Student: How does a small protein grip a site that mixes exposed aromatic rings, a basic patch and scattered acids? The target is adenosylcobinamide kinase/adenosylcobinamide-phosphate guanylyltransferase from Bacillaceae, and the design is an 85-residue minibinder.

Target sequence: MQLVIGGAFSGKRKWVRETYGNCSWISAYNGDRIEDWETKWEKNTTLVLEGWEQWISSELEKGDTINEIRNEINVFFLRLLEEERNRNSQITLIMLEIGKGIVPLQKDERSLRDLSGWIAQDAASLSTEVYYMWNGLSKRMK

Starting design: SSKEKKKKLRKFLEKFSKPVFRGSPENEEKLRKIVKEAAKALEEYDSKLAEKYKKFAEKKGLDANDAKAFYEFIMEYEEEIAKDL

Predicted complex (target, then binder):
Amino acid sequence: MQLVIGGAFSGKRKWVRETYGNCSWISAYNGDRIEDWETKWEKNTTLVLEGWEQWISSELEKGDTINEIRNEINVFFLRLLEEERNRNSQITLIMLEIGKGIVPLQKDERSLRDLSGWIAQDAASLSTEVYYMWNGLSKRMK
Amino acid sequence: SSKEKKKKLRKFLEKFSKPVFRGSPENEEKLRKIVKEAAKALEEYDSKLAEKYKKFAEKKGLDANDAKAFYEFIMEYEEEIAKDL
Repeated sequence: MQLVIGGAFSGKRKWVRETYGNCSWISAYNGDRIEDWETKWEKNTTLVLEGWEQWISSELEKGDTINEIRNEINVFFLRLLEEERNRNSQITLIMLEIGKGIVPLQKDERSLRDLSGWIAQDAASLSTEVYYMWNGLSKRMK
Repeated sequence: SSKEKKKKLRKFLEKFSKPVFRGSPENEEKLRKIVKEAAKALEEYDSKLAEKYKKFAEKKGLDANDAKAFYEFIMEYEEEIAKDL
């Protein structure tokens, strides 16, 4: 499983398309639900899951605790690793790097930043390759 | 000028490079005003992209001044928007 992380407009989407070929793309920004991953994953394609901060934000709005959401997503990551082996196909996670330069004014913004950061750390631990995107350039971190 | 249109659009894209929260009503009204200006800057920059944004927002059941709709559009259309910036 690969993790690609970077800021907005860092070139993450373009780099993933150029690197992994034919992709089955699941984007929260296009309104795709994370639950649809099995039905949208076409044979012999890389599954791409993008917009994690939107899916995490939606879970926080439901009133689930930070620990519950983090645990559920980690269970889901383990399920993705199993399916990657079963299908003999690759999974790529694209995650937005949420900045630390501004003190959050609202509780929900701070919770999203912290939870997204912890989930990105968890994804990096479970991934065999980790790439950081900056100004259209990629750096292999793992 | 084209240079000025690019600079104006970049300014608004920087404001929306962070996730958008649907917090308090007064924050939503401020965001709607900023999105209205950003959508106008997008139209001045590239009218075809602005038309795609309007259709994108309609598909989501959101109006063109909705801050989440604009954020999701710029993230989904990142590659097309970034090619000339």

Tutor: It has to cover nonpolar surface while finding partners for the polar groups it buries. Every structure and outcome we discuss is computed, and none comes from an experiment. We compare each variant with the best design so far, the reference. Residues belong to the binder unless we assign them to the target.

Student: Take N27->Y/E72->D. N27, in helix 2, has no lasting contact, while E72, in helix 4, rests against target Y29. Is this variant predicted to bind more poorly than the starting design?

Tutor: No, it is predicted to bind better, and it becomes the reference. Y27 grazes target Q106, while D72 stays against target Y29 and adds a hydrogen bond to target Q54. The shorter acid may place its carboxylate better, but the changes come together, so neither can take sole credit.

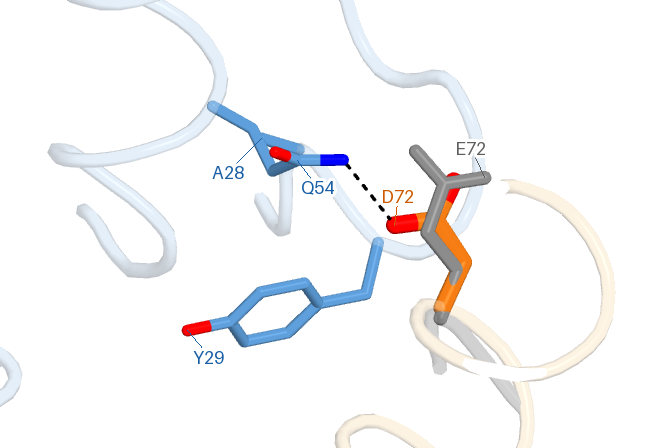
E72->D beside target A28, Y29 and Q54, with the old side chain gray, the new one orange and target residues blue. Dashes in these pictures mark polar contacts in a single prediction; the text follows the consensus of the predictions, so the two can differ.

Student: Loop residue K18 skims target G99, K100 and G101, and D72 meets target Y29 and Q54. Is K18->L/D72->Q likely to strengthen binding?

Tutor: No, it is predicted to weaken it. L18 reaches target I98, Q72 keeps the aspartate's contacts, and V20 gains target E109, but P19 loses target L96 and I98. Leucine may be displacing the proline, although removing the charge at 72 could also matter.

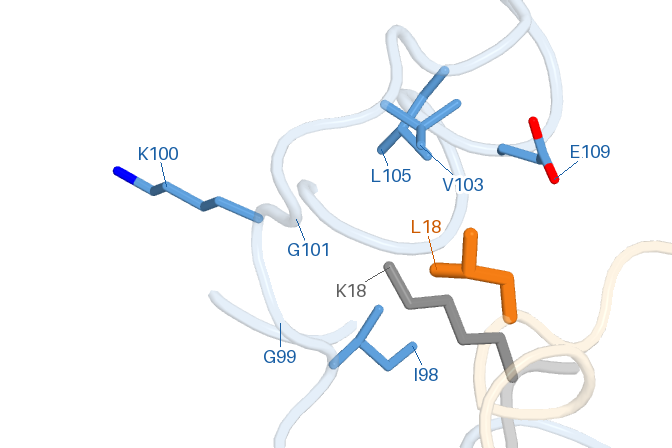
K18->L near target I98, G99, K100 and G101.

Student: In the reference, loop residue F21 lies against target S57, L60, E61 and D108. Evaluate how F21->V affects the binder.

Tutor: It is expected to outperform the reference, and V21 is carried forward with Y27 and D72. Valine settles against target D108, E109 and L112, although P19 loses target L96. A compact nonpolar group may fit more easily between target L112 and the carbon portions of those acids.

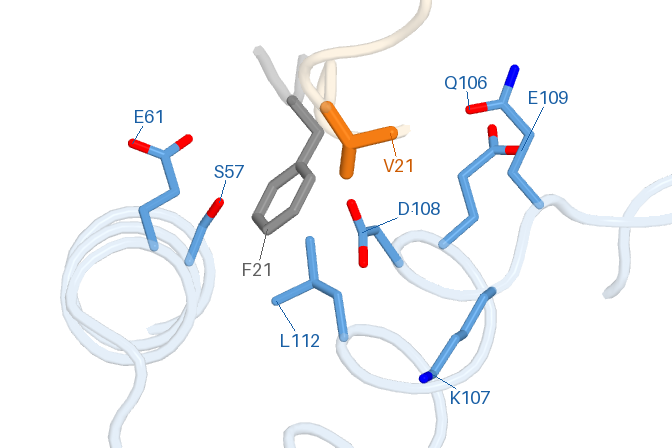
F21->V among target S57, E61, D108, E109 and L112.

Student: K68, in helix 4, only brushes target Q54. Would you classify the predicted effect of K68->Y on affinity as enhancing, neutral or detrimental?

Tutor: About neutral in the prediction, so the reference keeps K68. Tyrosine finds no consistent partner, which suggests that this position is peripheral.

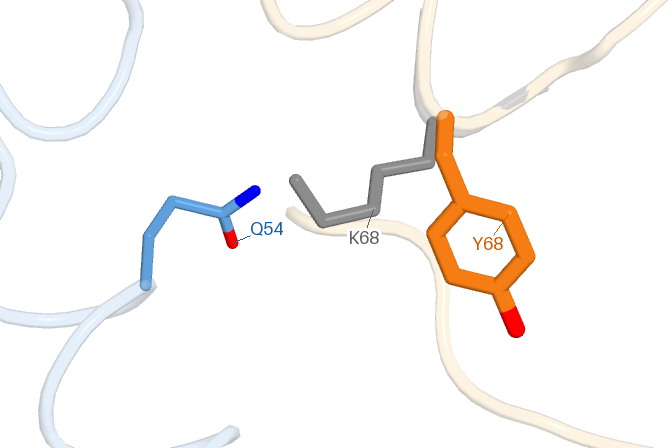
K68->Y beside target Q54.

Student: Loop residue R22 lightly touches target E61, Q106 and D108. If the reference acquires R22->E, which way would binding move?

Tutor: Sharply downward, by prediction. E22 sits near the like charge of target E61. Repulsion probably replaces a loose attraction, outweighing a new contact between Y27 and target P104 and a hydrogen bond from K68 to target Q54.

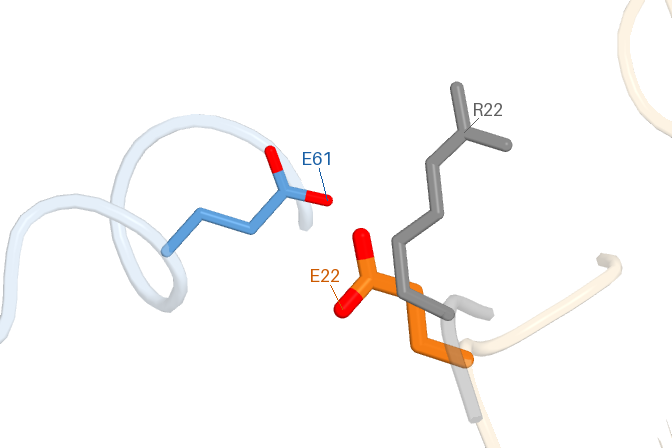
R22->E beside target E61.

Student: E78, in helix 4, hydrogen-bonds to the backbone of target F9 and leans on target F9 and R13. Is E78->V expected to make a poorer binder?

Tutor: Yes, a far poorer one is predicted. The variant cannot be placed reliably on the target, so its contacts are unknown. Valine's side chain cannot accept a hydrogen bond, which plausibly costs the binder an anchor.

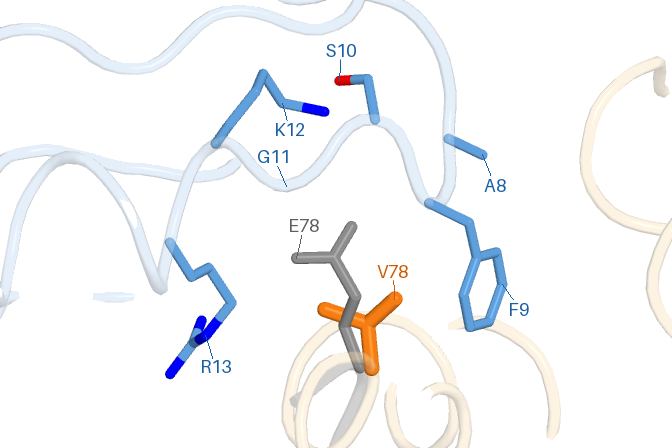
E78->V, with the variant laid onto the earlier design's pose, near target A8 through R13.

Student: P19, in the loop, nestles against target E53, I98 and L112. Is P19->N likely to strengthen binding?

Tutor: No, modelled binding is much weaker. Asparagine makes no sustained contact. Proline's ring both offers nonpolar surface and restricts the backbone, and a flexible polar residue probably supplies neither benefit.

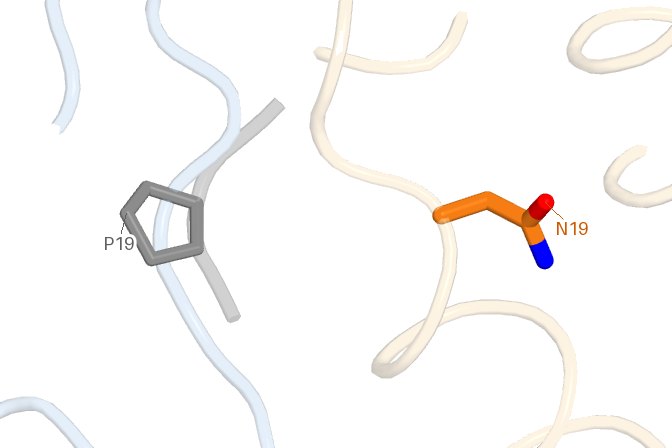
P19->N, with the old binder laid onto the new pose and no target residue close enough to draw.

Student: V21 touches target D108, E109 and L112, while D72 engages target Y29 and Q54. How does V21->F/D72->E, which restores both starting residues, compare with the reference?

Tutor: It is expected to underperform by a wide margin. Both positions keep their partners, including the hydrogen bond to target Q54, so the contacts do not explain the loss. The larger side chains may fit less comfortably, but their effects cannot be separated here.

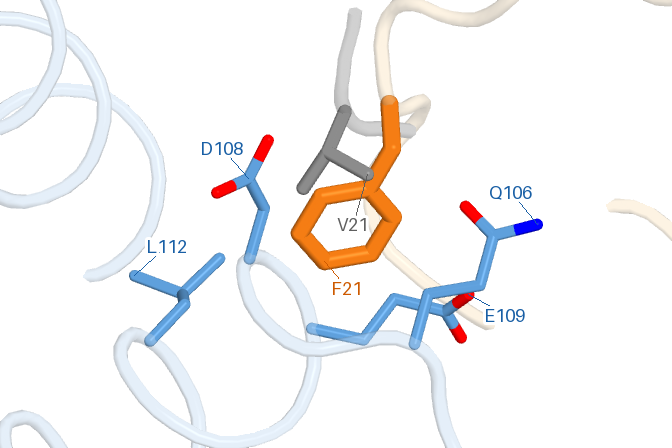
V21->F near target Q106, D108, E109 and L112.

Student: E78->D shortens the acid that meets target F9 and R13. How would you classify its effect?

Tutor: Strongly detrimental to predicted affinity. D78 still touches target F9 but loses the backbone hydrogen bond and target R13. The binder shifts: K15 gains target I102, while V21, E76 and E79 lose their packing against target E109, N30 and R13, respectively. Charge alone seems insufficient without glutamate's reach.

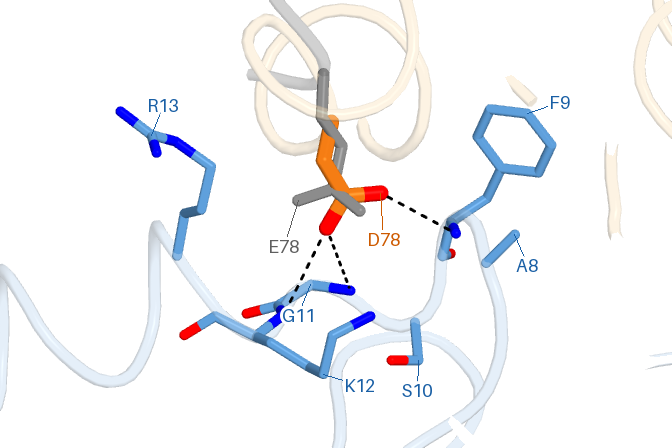
E78->D beside target A8 through R13.

Student: Suppose the reference acquires R22->K/E78->R, altering the light contact with target E61, Q106 and D108 and the hydrogen bond to target F9. Where would binding go?

Tutor: Far downward in the prediction, with no trustworthy bound arrangement. Lysine preserves the charge at 22, whereas arginine at 78 replaces a hydrogen-bond acceptor with a positive group where target R13 is close. That makes R78 the likelier cause, though it is not isolated.

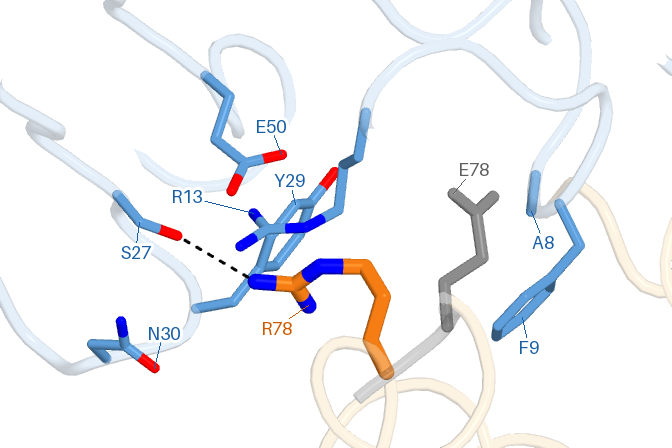
E78->R with target A8, F9, R13, Y29 and E50.

Student: M75, in helix 4, lies among target A8, Y29 and L96. Is M75->S predicted to give a poorer binder?

Tutor: Yes, computed binding is much poorer. Serine retains only target Y29. It is small and polar, and probably leaves unfilled the hydrophobic space that methionine spans.

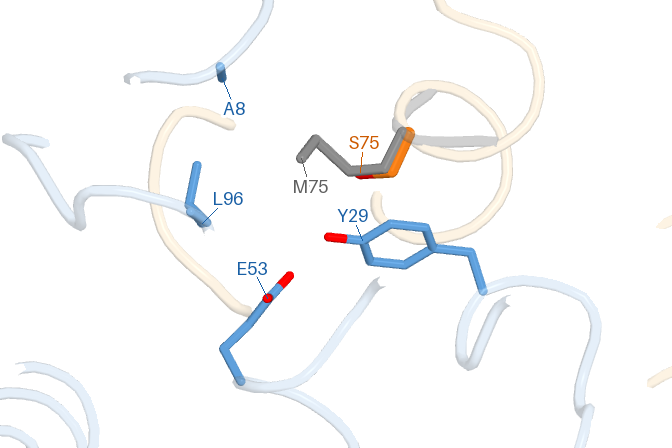
M75->S among target A8, Y29, E53 and L96.

Student: R22 skirts target E61, Q106 and D108, and D72 contacts target Y29 and Q54. Is R22->N/D72->L likely to strengthen binding?

Tutor: No, weaker binding is expected. N22 keeps the faint contacts, and L72 touches both partners without the hydrogen bond. K60, in helix 3, moves its hydrogen bonding from the backbone of target Y29 to target N30, and Y71 loses target Y29. Either the lost positive charge or this rearrangement could be responsible.

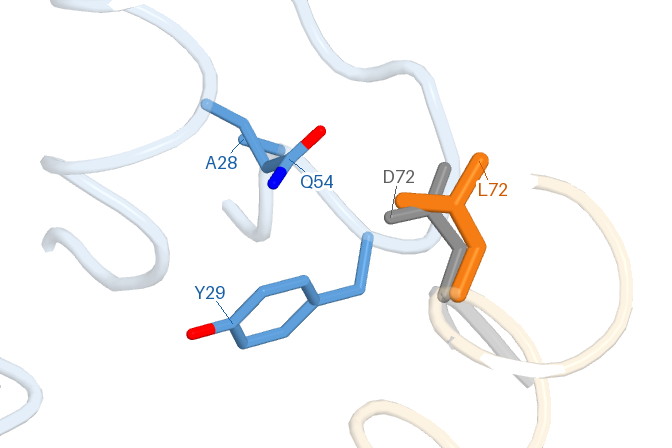
D72->L beside target A28, Y29 and Q54.

Student: L13, in helix 1, rests on target F9. How do you evaluate L13->I?

Tutor: It is predicted to roughly match the reference, so L13 stays. Isoleucine also meets target F9, and P19 picks up target L96. Either aliphatic shape seems able to cover this part of the ring.

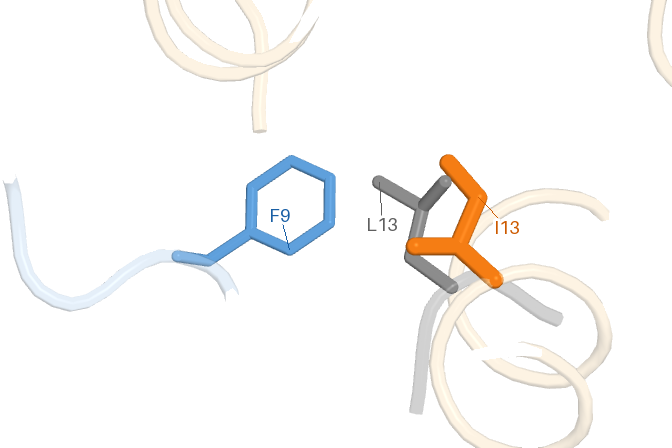
L13->I beside target F9.

Student: D72->V changes only the residue that lies against target Y29 and hydrogen-bonds to target Q54. Enhancing, neutral or detrimental?

Tutor: Highly detrimental, as modelled. Valine keeps target Y29 but loses target Q54. Again Y71 leaves target Y29 and K60 moves to target N30, while E76 gains target Y29. Similar shifts accompany leucine, so a polar group at 72 may help organize this patch.

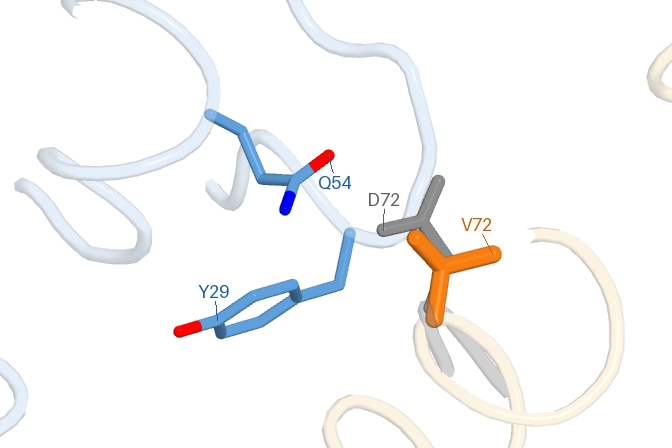
D72->V beside target Y29 and Q54.

Student: E79, in helix 4, lies along target R13 and K14 and forms salt bridges with target R13 and R17. R22 grazes target E61, Q106 and D108. Which way would R22->N/E79->D move binding?

Tutor: Steeply downward, according to the prediction. D79 keeps target K14 and R17 and adds a hydrogen bond to the backbone of target K14, but loses target R13. N22 brushes only target E61. The shorter acid probably cannot bridge both arginines, though the change at 22 may share the blame.

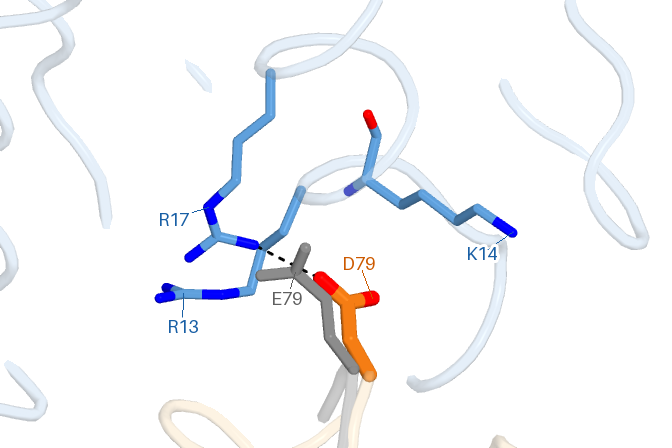
E79->D facing target R13, K14 and R17.

Student: In helix 4, I74 touches target F9. E76 forms a salt bridge with target R13, hydrogen-bonds to target S27 and contacts target N30, but is near the like charge of target E50. Is I74->Y/E76->Q expected to bind more poorly?

Tutor: Yes, far more poorly in the prediction, and no dependable placement emerges. Tyrosine may crowd target F9, or losing the salt bridge may cost more than relieving the repulsion gains. Without contacts, both remain guesses.

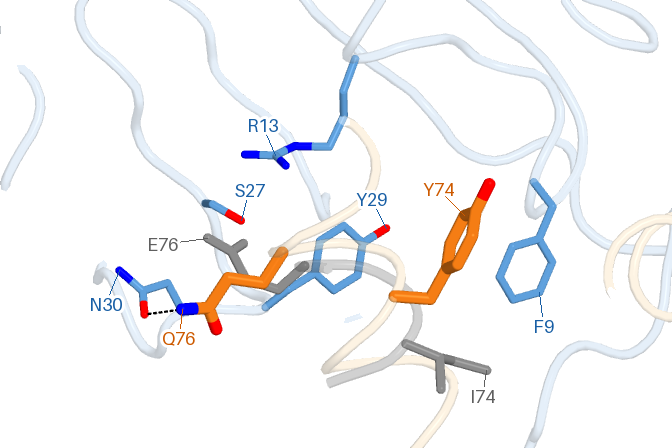
I74->Y/E76->Q with target F9, R13, S27, Y29 and N30.

Student: P19->K replaces the ring that sits against target E53, I98 and L112. Is that likely to strengthen binding?

Tutor: No, predicted binding weakens greatly. Lysine finds no stable partner, even in target E53. The binder shifts, bringing S17 to target I102 and Y71 to target I102 and P104, while I74 leaves target F9. As with asparagine, the loss of proline's shape and rigidity is the likely cause.

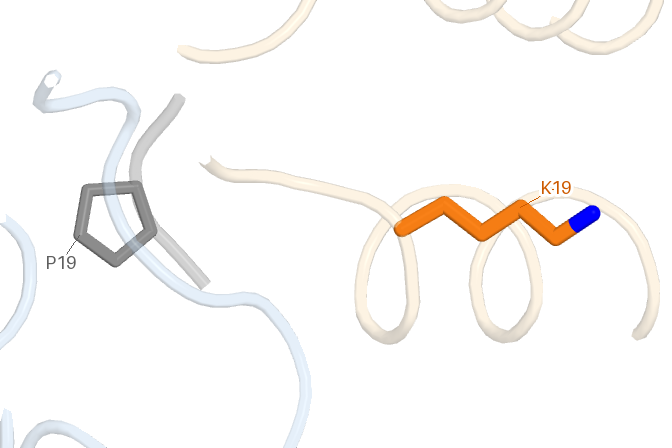
P19->K, with the old binder laid onto the new pose and no target residue near enough to show.

Student: Y27 makes only glancing contact with target Q106 and E109. Evaluate Y27->S.

Tutor: It is expected to fall far short of the reference. Serine has no lasting contact, and the binder repositions. P19 loses target E53, I98 and L112, F16 meets target I102 and the backbone of target V103, and S17 meets target G101. Tyrosine's slight contacts hardly explain so much, so its bulk may support the neighboring binder loop.

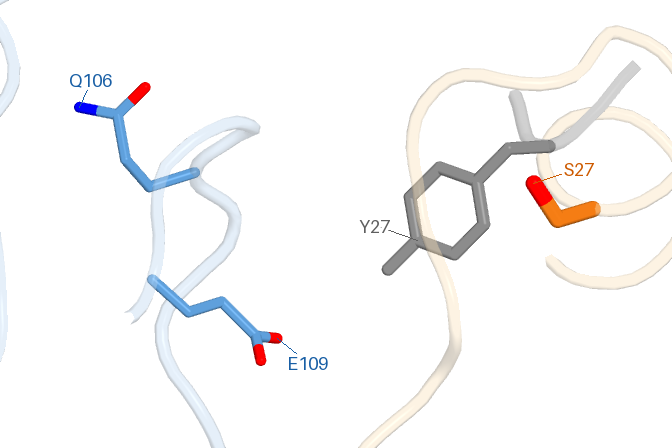
Y27->S near target Q106 and E109.

Student: Which design comes out best overall?

Tutor: The one carrying F21->V/N27->Y/E72->D. It is predicted to bind far better than the starting design, and its interface is modelled with confidence.

Final design: SSKEKKKKLRKFLEKFSKPVVRGSPEYEEKLRKIVKEAAKALEEYDSKLAEKYKKFAEKKGLDANDAKAFYDFIMEYEEEIAKDL

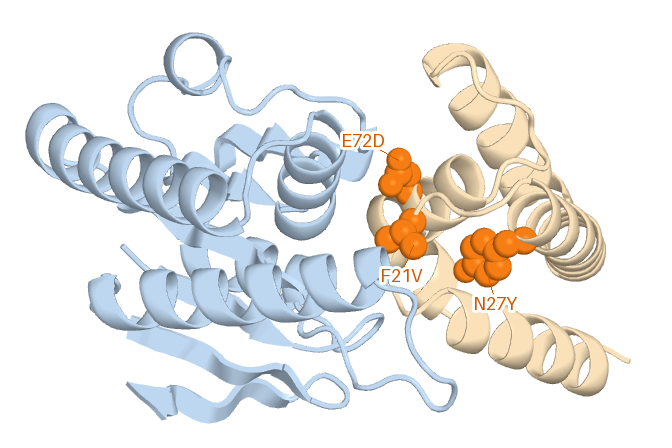
The whole final complex, with the target pale blue, the binder pale orange and the side chains that differ from the start as orange spheres.

Student: So what does this target want from a binder?

Tutor: The predictions favor a helix 4 that combines nonpolar contacts with acids of suitable length. M75 spans target A8, Y29 and L96. I74 and I81, joined by leucine or isoleucine at 13, cover target F9. Y71 lies on target Y29 and Q54 and hydrogen-bonds to target E53, while K60 holds the backbone of target Y29, though these two and I81 are never varied.

A short aspartate is favored at 72, toward target Q54, and a longer glutamate at 78, toward the backbone of target F9. Glutamates at 76 and 79 meet the target's basic patch, although the evidence there comes from paired changes. In the loop, the predictions favor rigid proline at 19, compact valine at 21 and arginine at 22, with tyrosine nearby at 27.

They argue against an acid at 22, flexible polar residues at 19, serine at 27 or 75, valine at 72, and shortening or removing the acid at 78. Even a residue that hardly touches the target can be costly to replace.